The target is 8-oxo-dGTP diphosphatase from Spirochaetales, and the binder is an 85-residue minibinder.

Target sequence, possibly one domain of the protein: MVDKIQMIGTAFLPIDKSNKKILVSKRSMNKKYFPGYWEVIGGNLEFGEDFTDCVIREVKEEINCNIKNLTHLHSRTMYLNDLMYITVAYYGEILEEPVFNKNEISEIKWITENEIDDFEFCPGDVELLKIGFKSIK

Starting binder sequence: SSAAVAEASSKLRKFASTHDPKTMTDEDFNEFLELISEFLYAIIDAMKDDDDDDDDDDEFDKDDLDELAFYVWWAYEVQQRMEQQ

Backbone model:
């Protein structure tokens, strides 16, 4: 019997609607994989969590913020052999000035859509950012 | 099992350090998919060997799952580019 595996992750785009900016983060140089790449906040869903629980947990862990107006942005699946990976992406507003966890993040920056190409992003994150910017104008 | 996950991870990391998703050839992409498959199946095997199946048994960890996700998204991006050519 061939096992099939479903993995589920969430992504979160903190927005500043007034300035049309989204917060992005640079992976810590201490990360085992892809240190220094830019990404949106997110991570794998843990057993027992709903999607929004995962977003709330990851945001607290990575930048120590609470969230309001958490809104679904985009969901998609992709396949690699017997793996199906599901991403459920949200946007929302963070309620505090972010204080990033240096074990996870080395730098944070509020960027405009025109600045996306100034950064080297993790795969898939540029597409989410473009969808996010479209959703906030 | 743990050693198999670490070895597969090491091969993927080495591959990633020497290749660029924007310029990867069809042959490189096939190798990339094989390496990702090897890592995936090593993780699957580690899951099967863990009868306890809670998060403290450590044949693989959260970082291994994060790494798998990252490579899967890399492969997706390369595939999208190739399909547009």

Every structure and every effect on binding described here was computed, not measured, and any of them may be wrong.

The starting binder was the first parent. The first design put glycine in place of Leu65 and isoleucine in place of Val72, both in the binder's helix 3. The parent had no reliable modelled placement on the target, so what either residue touched could not be said. The pair was predicted to be deleterious, and the parent stayed. The new design had no trustworthy placement either, so contacts could not explain the drop. Glycine tends to loosen a helix, which may have contributed.

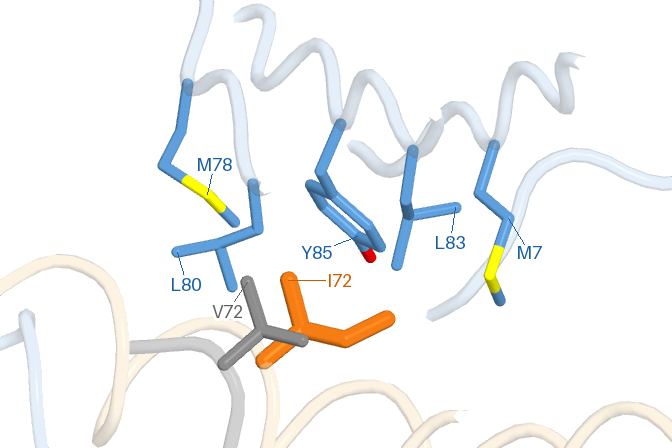
Isoleucine in place of Val72, with the old side chain in gray, the new one in orange and the target's Met7, Met78, Leu80, Leu83 and Tyr85 in blue. These views use one predicted model apiece and draw its polar contacts as dashes; a bond that most other predictions lack is treated as absent in the text.

The next design carried valine in place of Tyr41, in helix 2, and methionine in place of Leu68, in helix 3. Contacts for the old residues were still unknown. Predicted binding was reduced, and the parent was kept. Again the model offered no dependable placement. Valine lacks tyrosine's ring and hydroxyl, a possible cost, but the two swaps were not separated.

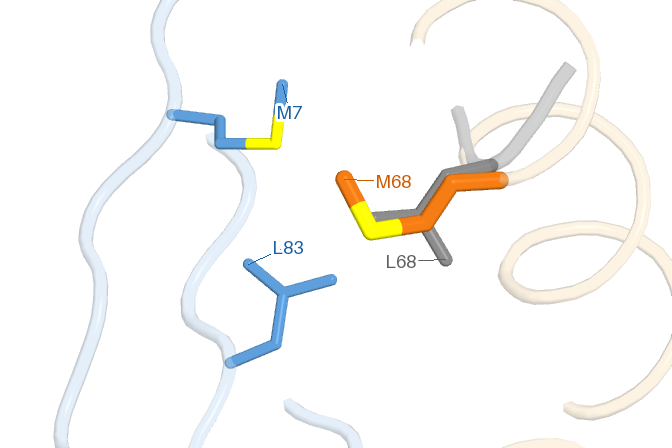
Methionine in place of Leu68, near the target's Met7 and Leu83.

Two aromatic residues of helix 3 changed together next: alanine in place of Phe70 and arginine in place of Trp74. Neither had a known partner on the target. The combination was expected to hurt, so the parent did not change. With the binder still not confidently placed, the reason could only be guessed at. The design gave up two large aromatic side chains and gained a positive charge, which may not have suited a greasy surface.

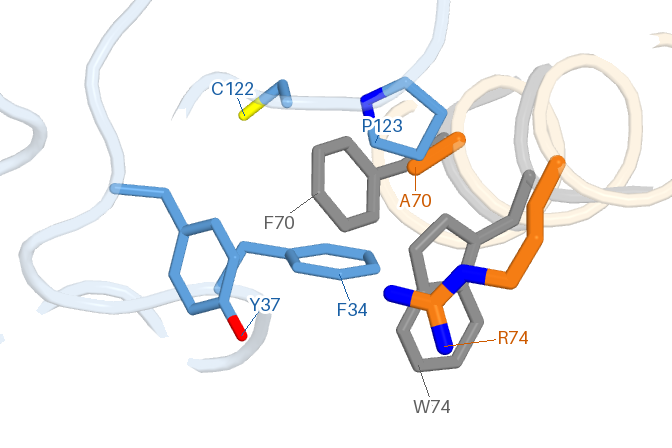
Alanine in place of Phe70 and arginine in place of Trp74, with the target's Phe34, Tyr37, Cys122 and Pro123.

The following design had alanine in place of Leu40, in helix 2, and asparagine in place of Ala69, in helix 3. As before, the old contacts were unknown. Together the swaps were expected to enhance affinity by a wide margin, and the design became the new parent, carrying both forward. The model now placed the binder with confidence. Ala40 lightly touched the target's Leu83 and Tyr85, while Asn69 had no lasting contact. The smaller residue at 40 may have let the helix sit closer, though the pair was never split.

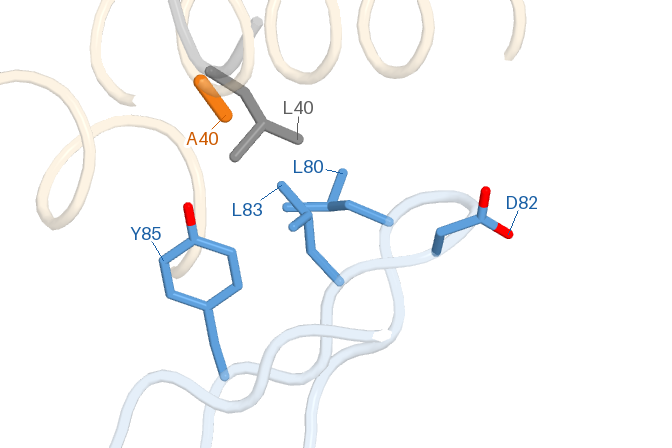
Alanine in place of Leu40, beside the target's Leu80, Asp82, Leu83 and Tyr85.

With contacts now visible, the next design placed phenylalanine at two positions, in place of Leu33 in helix 2 and of Trp73 in helix 3. Leu33 had lain against the target's Leu80. Trp73 had covered Arg76, Met78, Tyr85, Thr87 and Pro123. The double swap was predicted to be strongly damaging, and the parent remained. The confident placement was lost. Both new side chains were still hydrophobic, so the old contacts did not explain so large a fall, nor show which swap caused it.

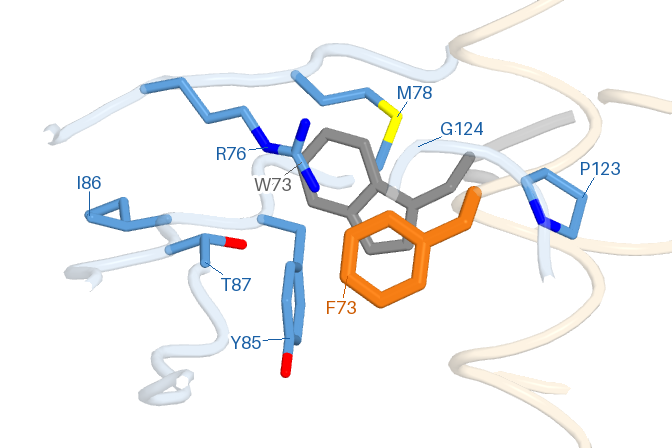
Phenylalanine in place of Trp73, with the target's Arg76, Met78, Tyr85, Ile86, Thr87, Pro123 and Gly124.

Serine in place of Ala40 and tyrosine in place of Leu68 came next. Ala40 had made only light contact with the target's Leu83 and Tyr85, and Leu68 had rested on Tyr85. Predicted binding was much reduced, so neither swap was kept. The design had no dependable placement. Both swaps added a hydroxyl where the parent had met the target with purely nonpolar side chains, which may have been unfavorable.

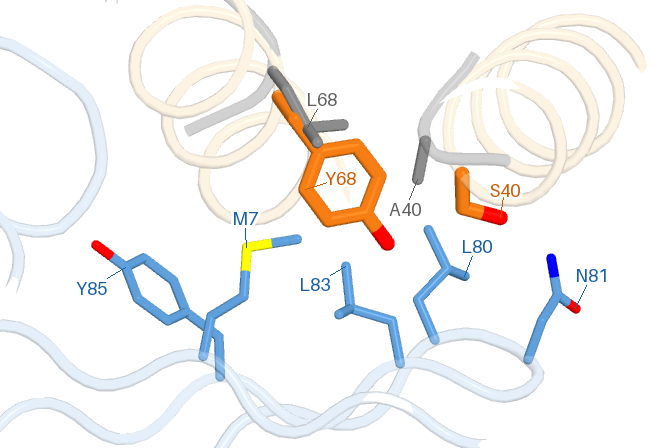
Tyrosine in place of Leu68 and serine in place of Ala40, near the target's Met7, Leu80, Asn81, Leu83 and Tyr85.

Another design made two modest changes in helix 3: glutamate in place of Asp63 and tyrosine in place of Phe70. Asp63 had packed against the target's Lys32 and Tyr33. Phe70 had sat among Phe34, Tyr37, Cys122 and Pro123. The pair was predicted to be highly deleterious, and the parent was unchanged. No reliable placement survived. Tyrosine would have brought a polar hydroxyl into a largely nonpolar setting, a plausible cost, but the longer acid at 63 could have mattered too.

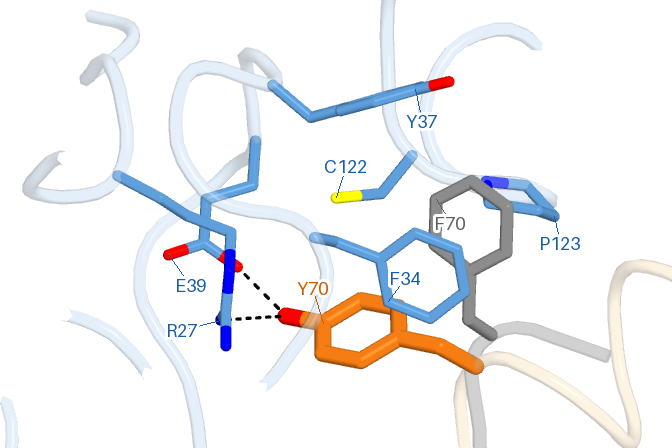
Tyrosine in place of Phe70, with the target's Arg27, Phe34, Tyr37, Glu39, Cys122 and Pro123.

A single swap followed, leucine in place of Glu67 in helix 3. The glutamate had lain against the target's Tyr33. This change was expected to help, and it was carried forward in a new parent. Leu67 kept the contact with Tyr33 and added one with Phe34, while the binder's Leu68 now also reached Met7. A nonpolar side chain probably suited these two aromatic neighbors better than a charged one.

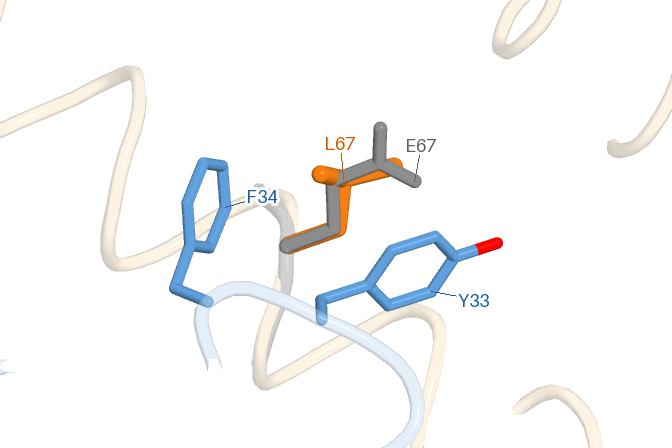
Leucine in place of Glu67, beside the target's Tyr33 and Phe34.

From that parent came a design with alanine in place of Glu34, in helix 2, and phenylalanine in place of Tyr76, in helix 3. Glu34 had no lasting contact with the target. Tyr76 had packed on Arg76, Met78 and Glu127 and hydrogen-bonded to Glu127. Predicted binding was greatly reduced, and the parent stayed. Phe76 touched only Met78. The binder's Tyr41 gained Ile5 and its Ala75 gained Leu80, while Gln79 lost Met78. Without its hydroxyl, the ring at 76 could no longer hydrogen-bond to Glu127, a likely part of the loss.

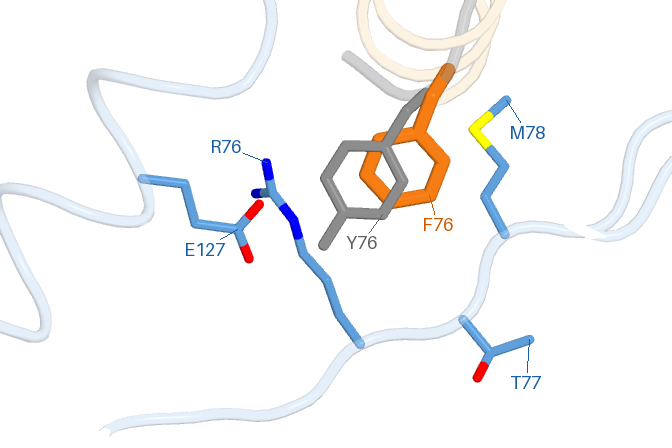
Phenylalanine in place of Tyr76, with the target's Arg76, Thr77, Met78 and Glu127.

Next, leucine stood in place of Asp66 and glycine in place of Phe70, both in helix 3. Asp66 had formed a salt bridge with the target's Arg27, and Phe70 had filled the space by Phe34, Tyr37, Cys122 and Pro123. The design was predicted to be far worse than the parent, which was retained. Its placement could not be trusted. Leucine cannot pair with arginine's charge, and glycine has no side chain to replace the ring, so either swap could have done harm.

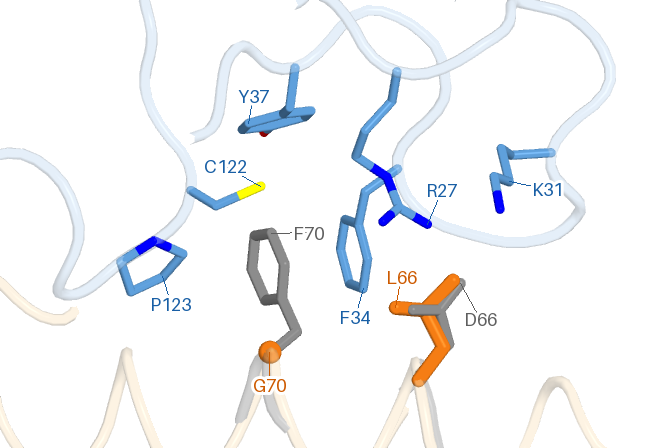
Glycine in place of Phe70 and leucine in place of Asp66, laid onto the earlier design's pose, with the target's Arg27, Lys31, Phe34, Tyr37, Cys122 and Pro123.

Position 76 was then changed alone, with tryptophan in place of Tyr76. The tyrosine still packed on the target's Arg76, Met78 and Glu127 and hydrogen-bonded to Glu127. The swap was predicted to be neutral, and the parent was not replaced. Trp76 lost the hydrogen bond but kept all three packing contacts and added Gly124. Elsewhere, the binder's Ile44 picked up Met7. The larger aromatic surface may have made up for the missing hydrogen bond.

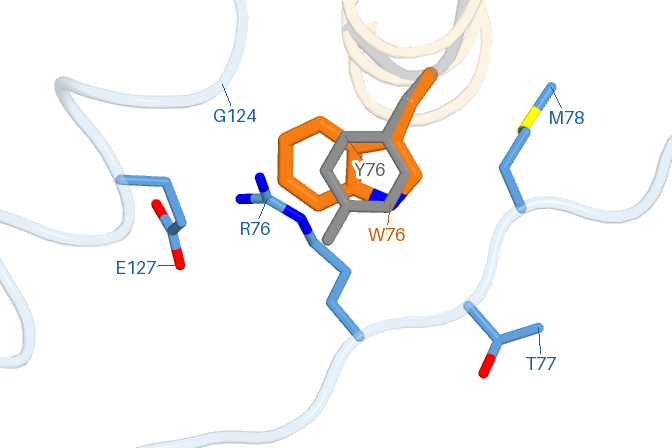
Tryptophan in place of Tyr76, with the target's Arg76, Thr77, Met78, Gly124 and Glu127.

A further design had glycine in place of Leu33, in helix 2, and leucine in place of Trp74, in helix 3. Leu33 had brushed the target's Met78 and Leu80, and Trp74 had lain on Pro123. Together they were predicted to be beneficial, and both passed into a new parent. Gly33 made slight contact with Leu80 and Asn81, and Leu74 still covered Pro123. The binder's Ala40 now packed on Leu83. Its Tyr41 moved from Leu83 to Asp3 and Ile5, and its Lys48 lost a salt bridge with Asp3. Less bulk at 33 may have allowed this resettling, but the swaps were not tested apart.

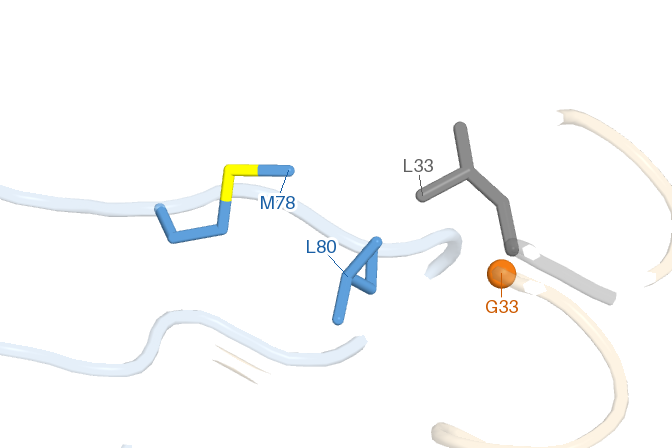
Glycine in place of Leu33, near the target's Met78 and Leu80.

The next design restored an earlier residue, with glutamate in place of Leu67, and added leucine in place of Phe70. Leu67 had packed on the target's Tyr33 and Phe34, and Phe70 on Phe34, Tyr37, Cys122 and Pro123. The combination was expected to reduce affinity, and the parent held. Glu67 hydrogen-bonded to Tyr33 but lost Phe34. Leu70 touched Tyr33, Phe34 and Cys122, without Tyr37 or Pro123. The binder's Asp63 also lost Lys32 and Tyr33. Leucine, smaller than phenylalanine and not aromatic, probably filled the site at 70 less well.

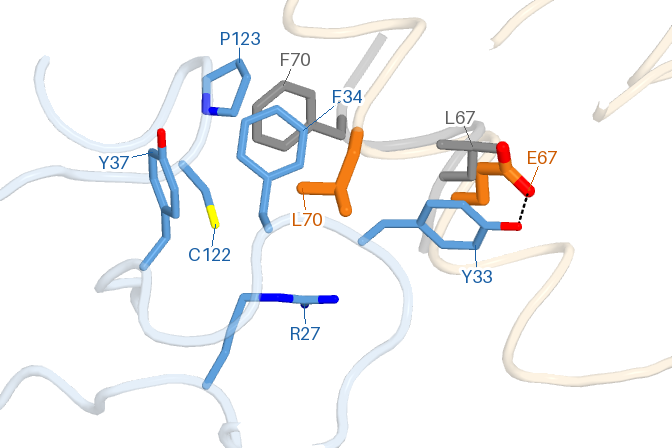
Leucine in place of Phe70 and glutamate in place of Leu67, with the target's Arg27, Tyr33, Phe34, Tyr37, Cys122 and Pro123.

Leucine in place of Phe70 returned with a different partner, phenylalanine in place of Tyr76. The old Phe70 had the same four neighbors, and Tyr76 its packing on Arg76, Met78 and Glu127 plus the hydrogen bond to Glu127. This pair, too, was predicted to be damaging, so the parent was kept. Leu70 held only Phe34 and Cys122, and Phe76 only Arg76 and Met78. The binder's Phe29 did gain Leu80. Lost aromatic surface at 70 and a lost polar contact at 76 could both have contributed.

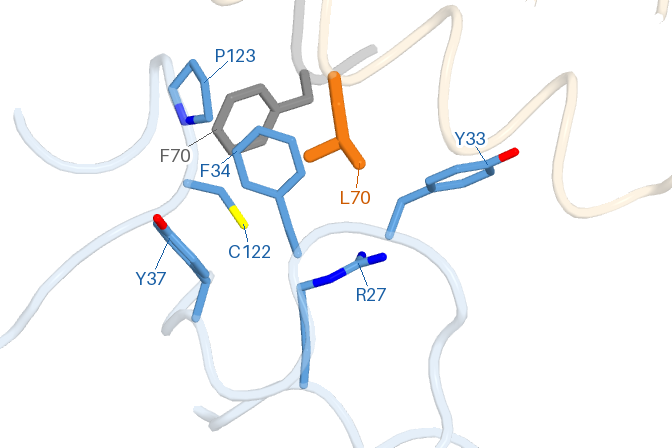
Leucine in place of Phe70, with the target's Arg27, Tyr33, Phe34, Tyr37, Cys122 and Pro123.

In the following design, alanine took the place of Lys48, in helix 2, and phenylalanine again the place of Tyr76. Lys48 had no steady contact with the target, whereas Tyr76 had its usual packing and hydrogen bond. Predicted binding was reduced, and the parent stood. Phe76 turned to Met78, Tyr79, Leu80 and Tyr85, leaving Glu127. The binder's Leu68 lost Met7 and Tyr85, and its Val72 lost Met78. The missing polar contact with Glu127 was a likely factor, though the lysine swap was not ruled out.

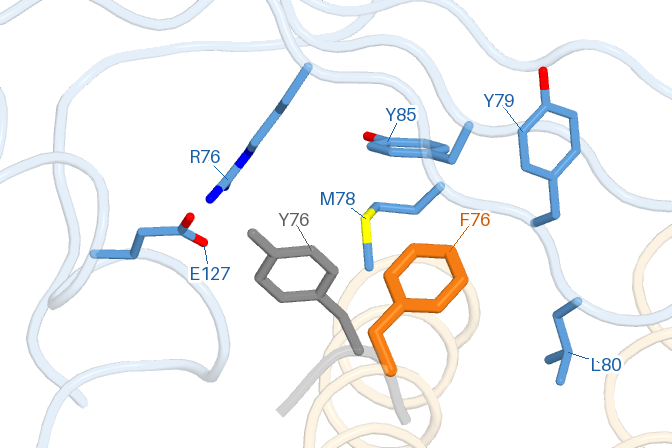
Phenylalanine in place of Tyr76, with the target's Arg76, Met78, Tyr79, Leu80, Tyr85 and Glu127.

Valine in place of Phe29, in helix 2, was then combined with histidine in place of Asp66, in helix 3. Phe29 had packed on the target's Met78, and Asp66 had formed salt bridges with Arg27 and Lys31. The design was expected to hurt affinity badly, and the parent did not move. Val29 had no lasting contact, and His66 kept only a hydrogen bond to Arg27. The binder's Asp63 took up a salt bridge with Arg27, but Tyr76 lost its hydrogen bond to Glu127. Losing a negative charge beside two basic residues probably counted against the design.

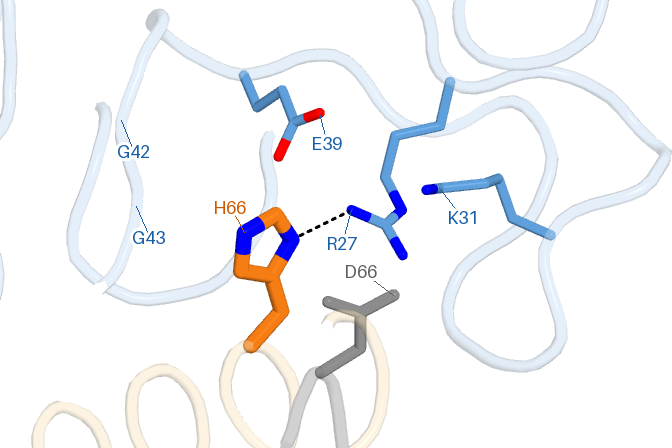
Histidine in place of Asp66, with the target's Arg27, Lys31, Glu39, Gly42 and Gly43.

A lone swap in helix 1 put alanine in place of Val5, which had no steady contact with the target. It was predicted to be severely deleterious, and the parent was retained. Ala5 did not touch the target either, and the only recorded loss was the binder's Tyr76 leaving Arg76. That seems too little to explain the fall. Val5 may matter within the binder itself, but the contacts cannot show it.

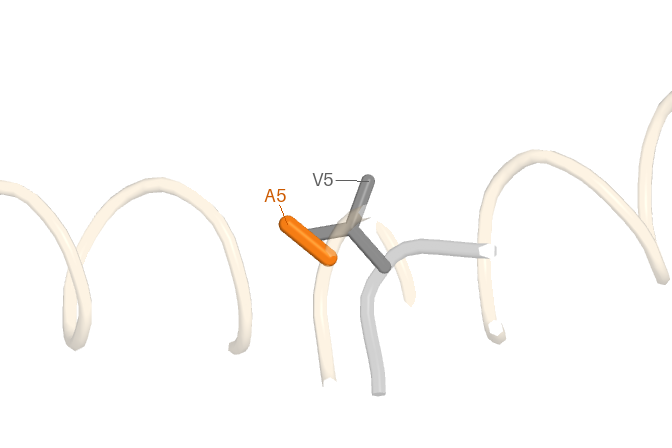
Alanine in place of Val5, with no target residue close enough to be drawn.

Then came glycine in place of Trp73, on its own in helix 3. The tryptophan had packed on the target's Arg76, Met78, Tyr85, Thr87 and Pro123. Predicted binding was essentially unchanged, and the parent was kept. Gly73 only grazed Pro123 and Gly124. The binder's Tyr41 lost its contacts with Asp3, and Leu68 lost Tyr85. In return, Glu34 packed on Asn81, Ser37 hydrogen-bonded to the backbone of Asp82, and Asn69 hydrogen-bonded to Asn44. These gains may have offset the lost surface.

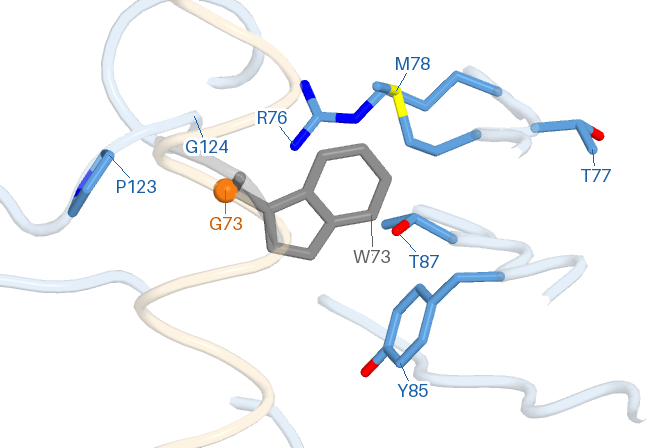
Glycine in place of Trp73, with the target's Arg76, Thr77, Met78, Tyr85, Thr87, Pro123 and Gly124.

The best design overall was therefore the last parent, with Gly33, Ala40, Leu67, Asn69 and Leu74. It was predicted to bind far better than the starting binder.

Final binder sequence: SSAAVAEASSKLRKFASTHDPKTMTDEDFNEFGELISEFAYAIIDAMKDDDDDDDDDDEFDKDDLDLLNFYVWLAYEVQQRMEQQ

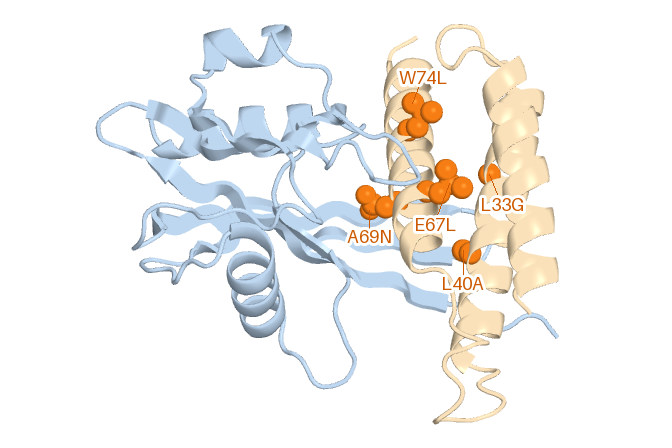
The whole final complex, with the target in pale blue, the binder in pale orange and the side chains that differ from the start as orange spheres.

The predictions favor a binder that meets this target mainly through helix 3, with helix 2 in support. Position 70 wants phenylalanine, which sits by the target's Phe34, Tyr37, Cys122 and Pro123. Alanine, tyrosine, glycine and leucine were all in designs that fell, though always beside another swap. Position 67 wants a nonpolar side chain for Tyr33 and Phe34, and here leucine's gain over glutamate was seen alone. Position 66 appears to want a negative charge for Arg27 and Lys31, since leucine and histidine both came with large losses, again in company.

At position 76, tyrosine or tryptophan looks suitable, as both stay in contact with Glu127. Phenylalanine is best avoided, having appeared only in designs that fell. Leucine at 68 fits Met7 and Tyr85, and leucine at 74 covers Pro123. Tryptophan at 73 touches much of the target, yet glycine was tolerated there, so that broad contact is not proof of need.

In helix 2, the best design has small residues at 33 and 40, tyrosine at 41 near Val2, Asp3 and Ile5, and phenylalanine at 29 on Met78. The evidence for each is shared with other swaps. Val5 is worth keeping even though it never touches the target. Above all, the predictions advise against trimming the ring at 70, removing the acid at 66 or putting a charge at 67.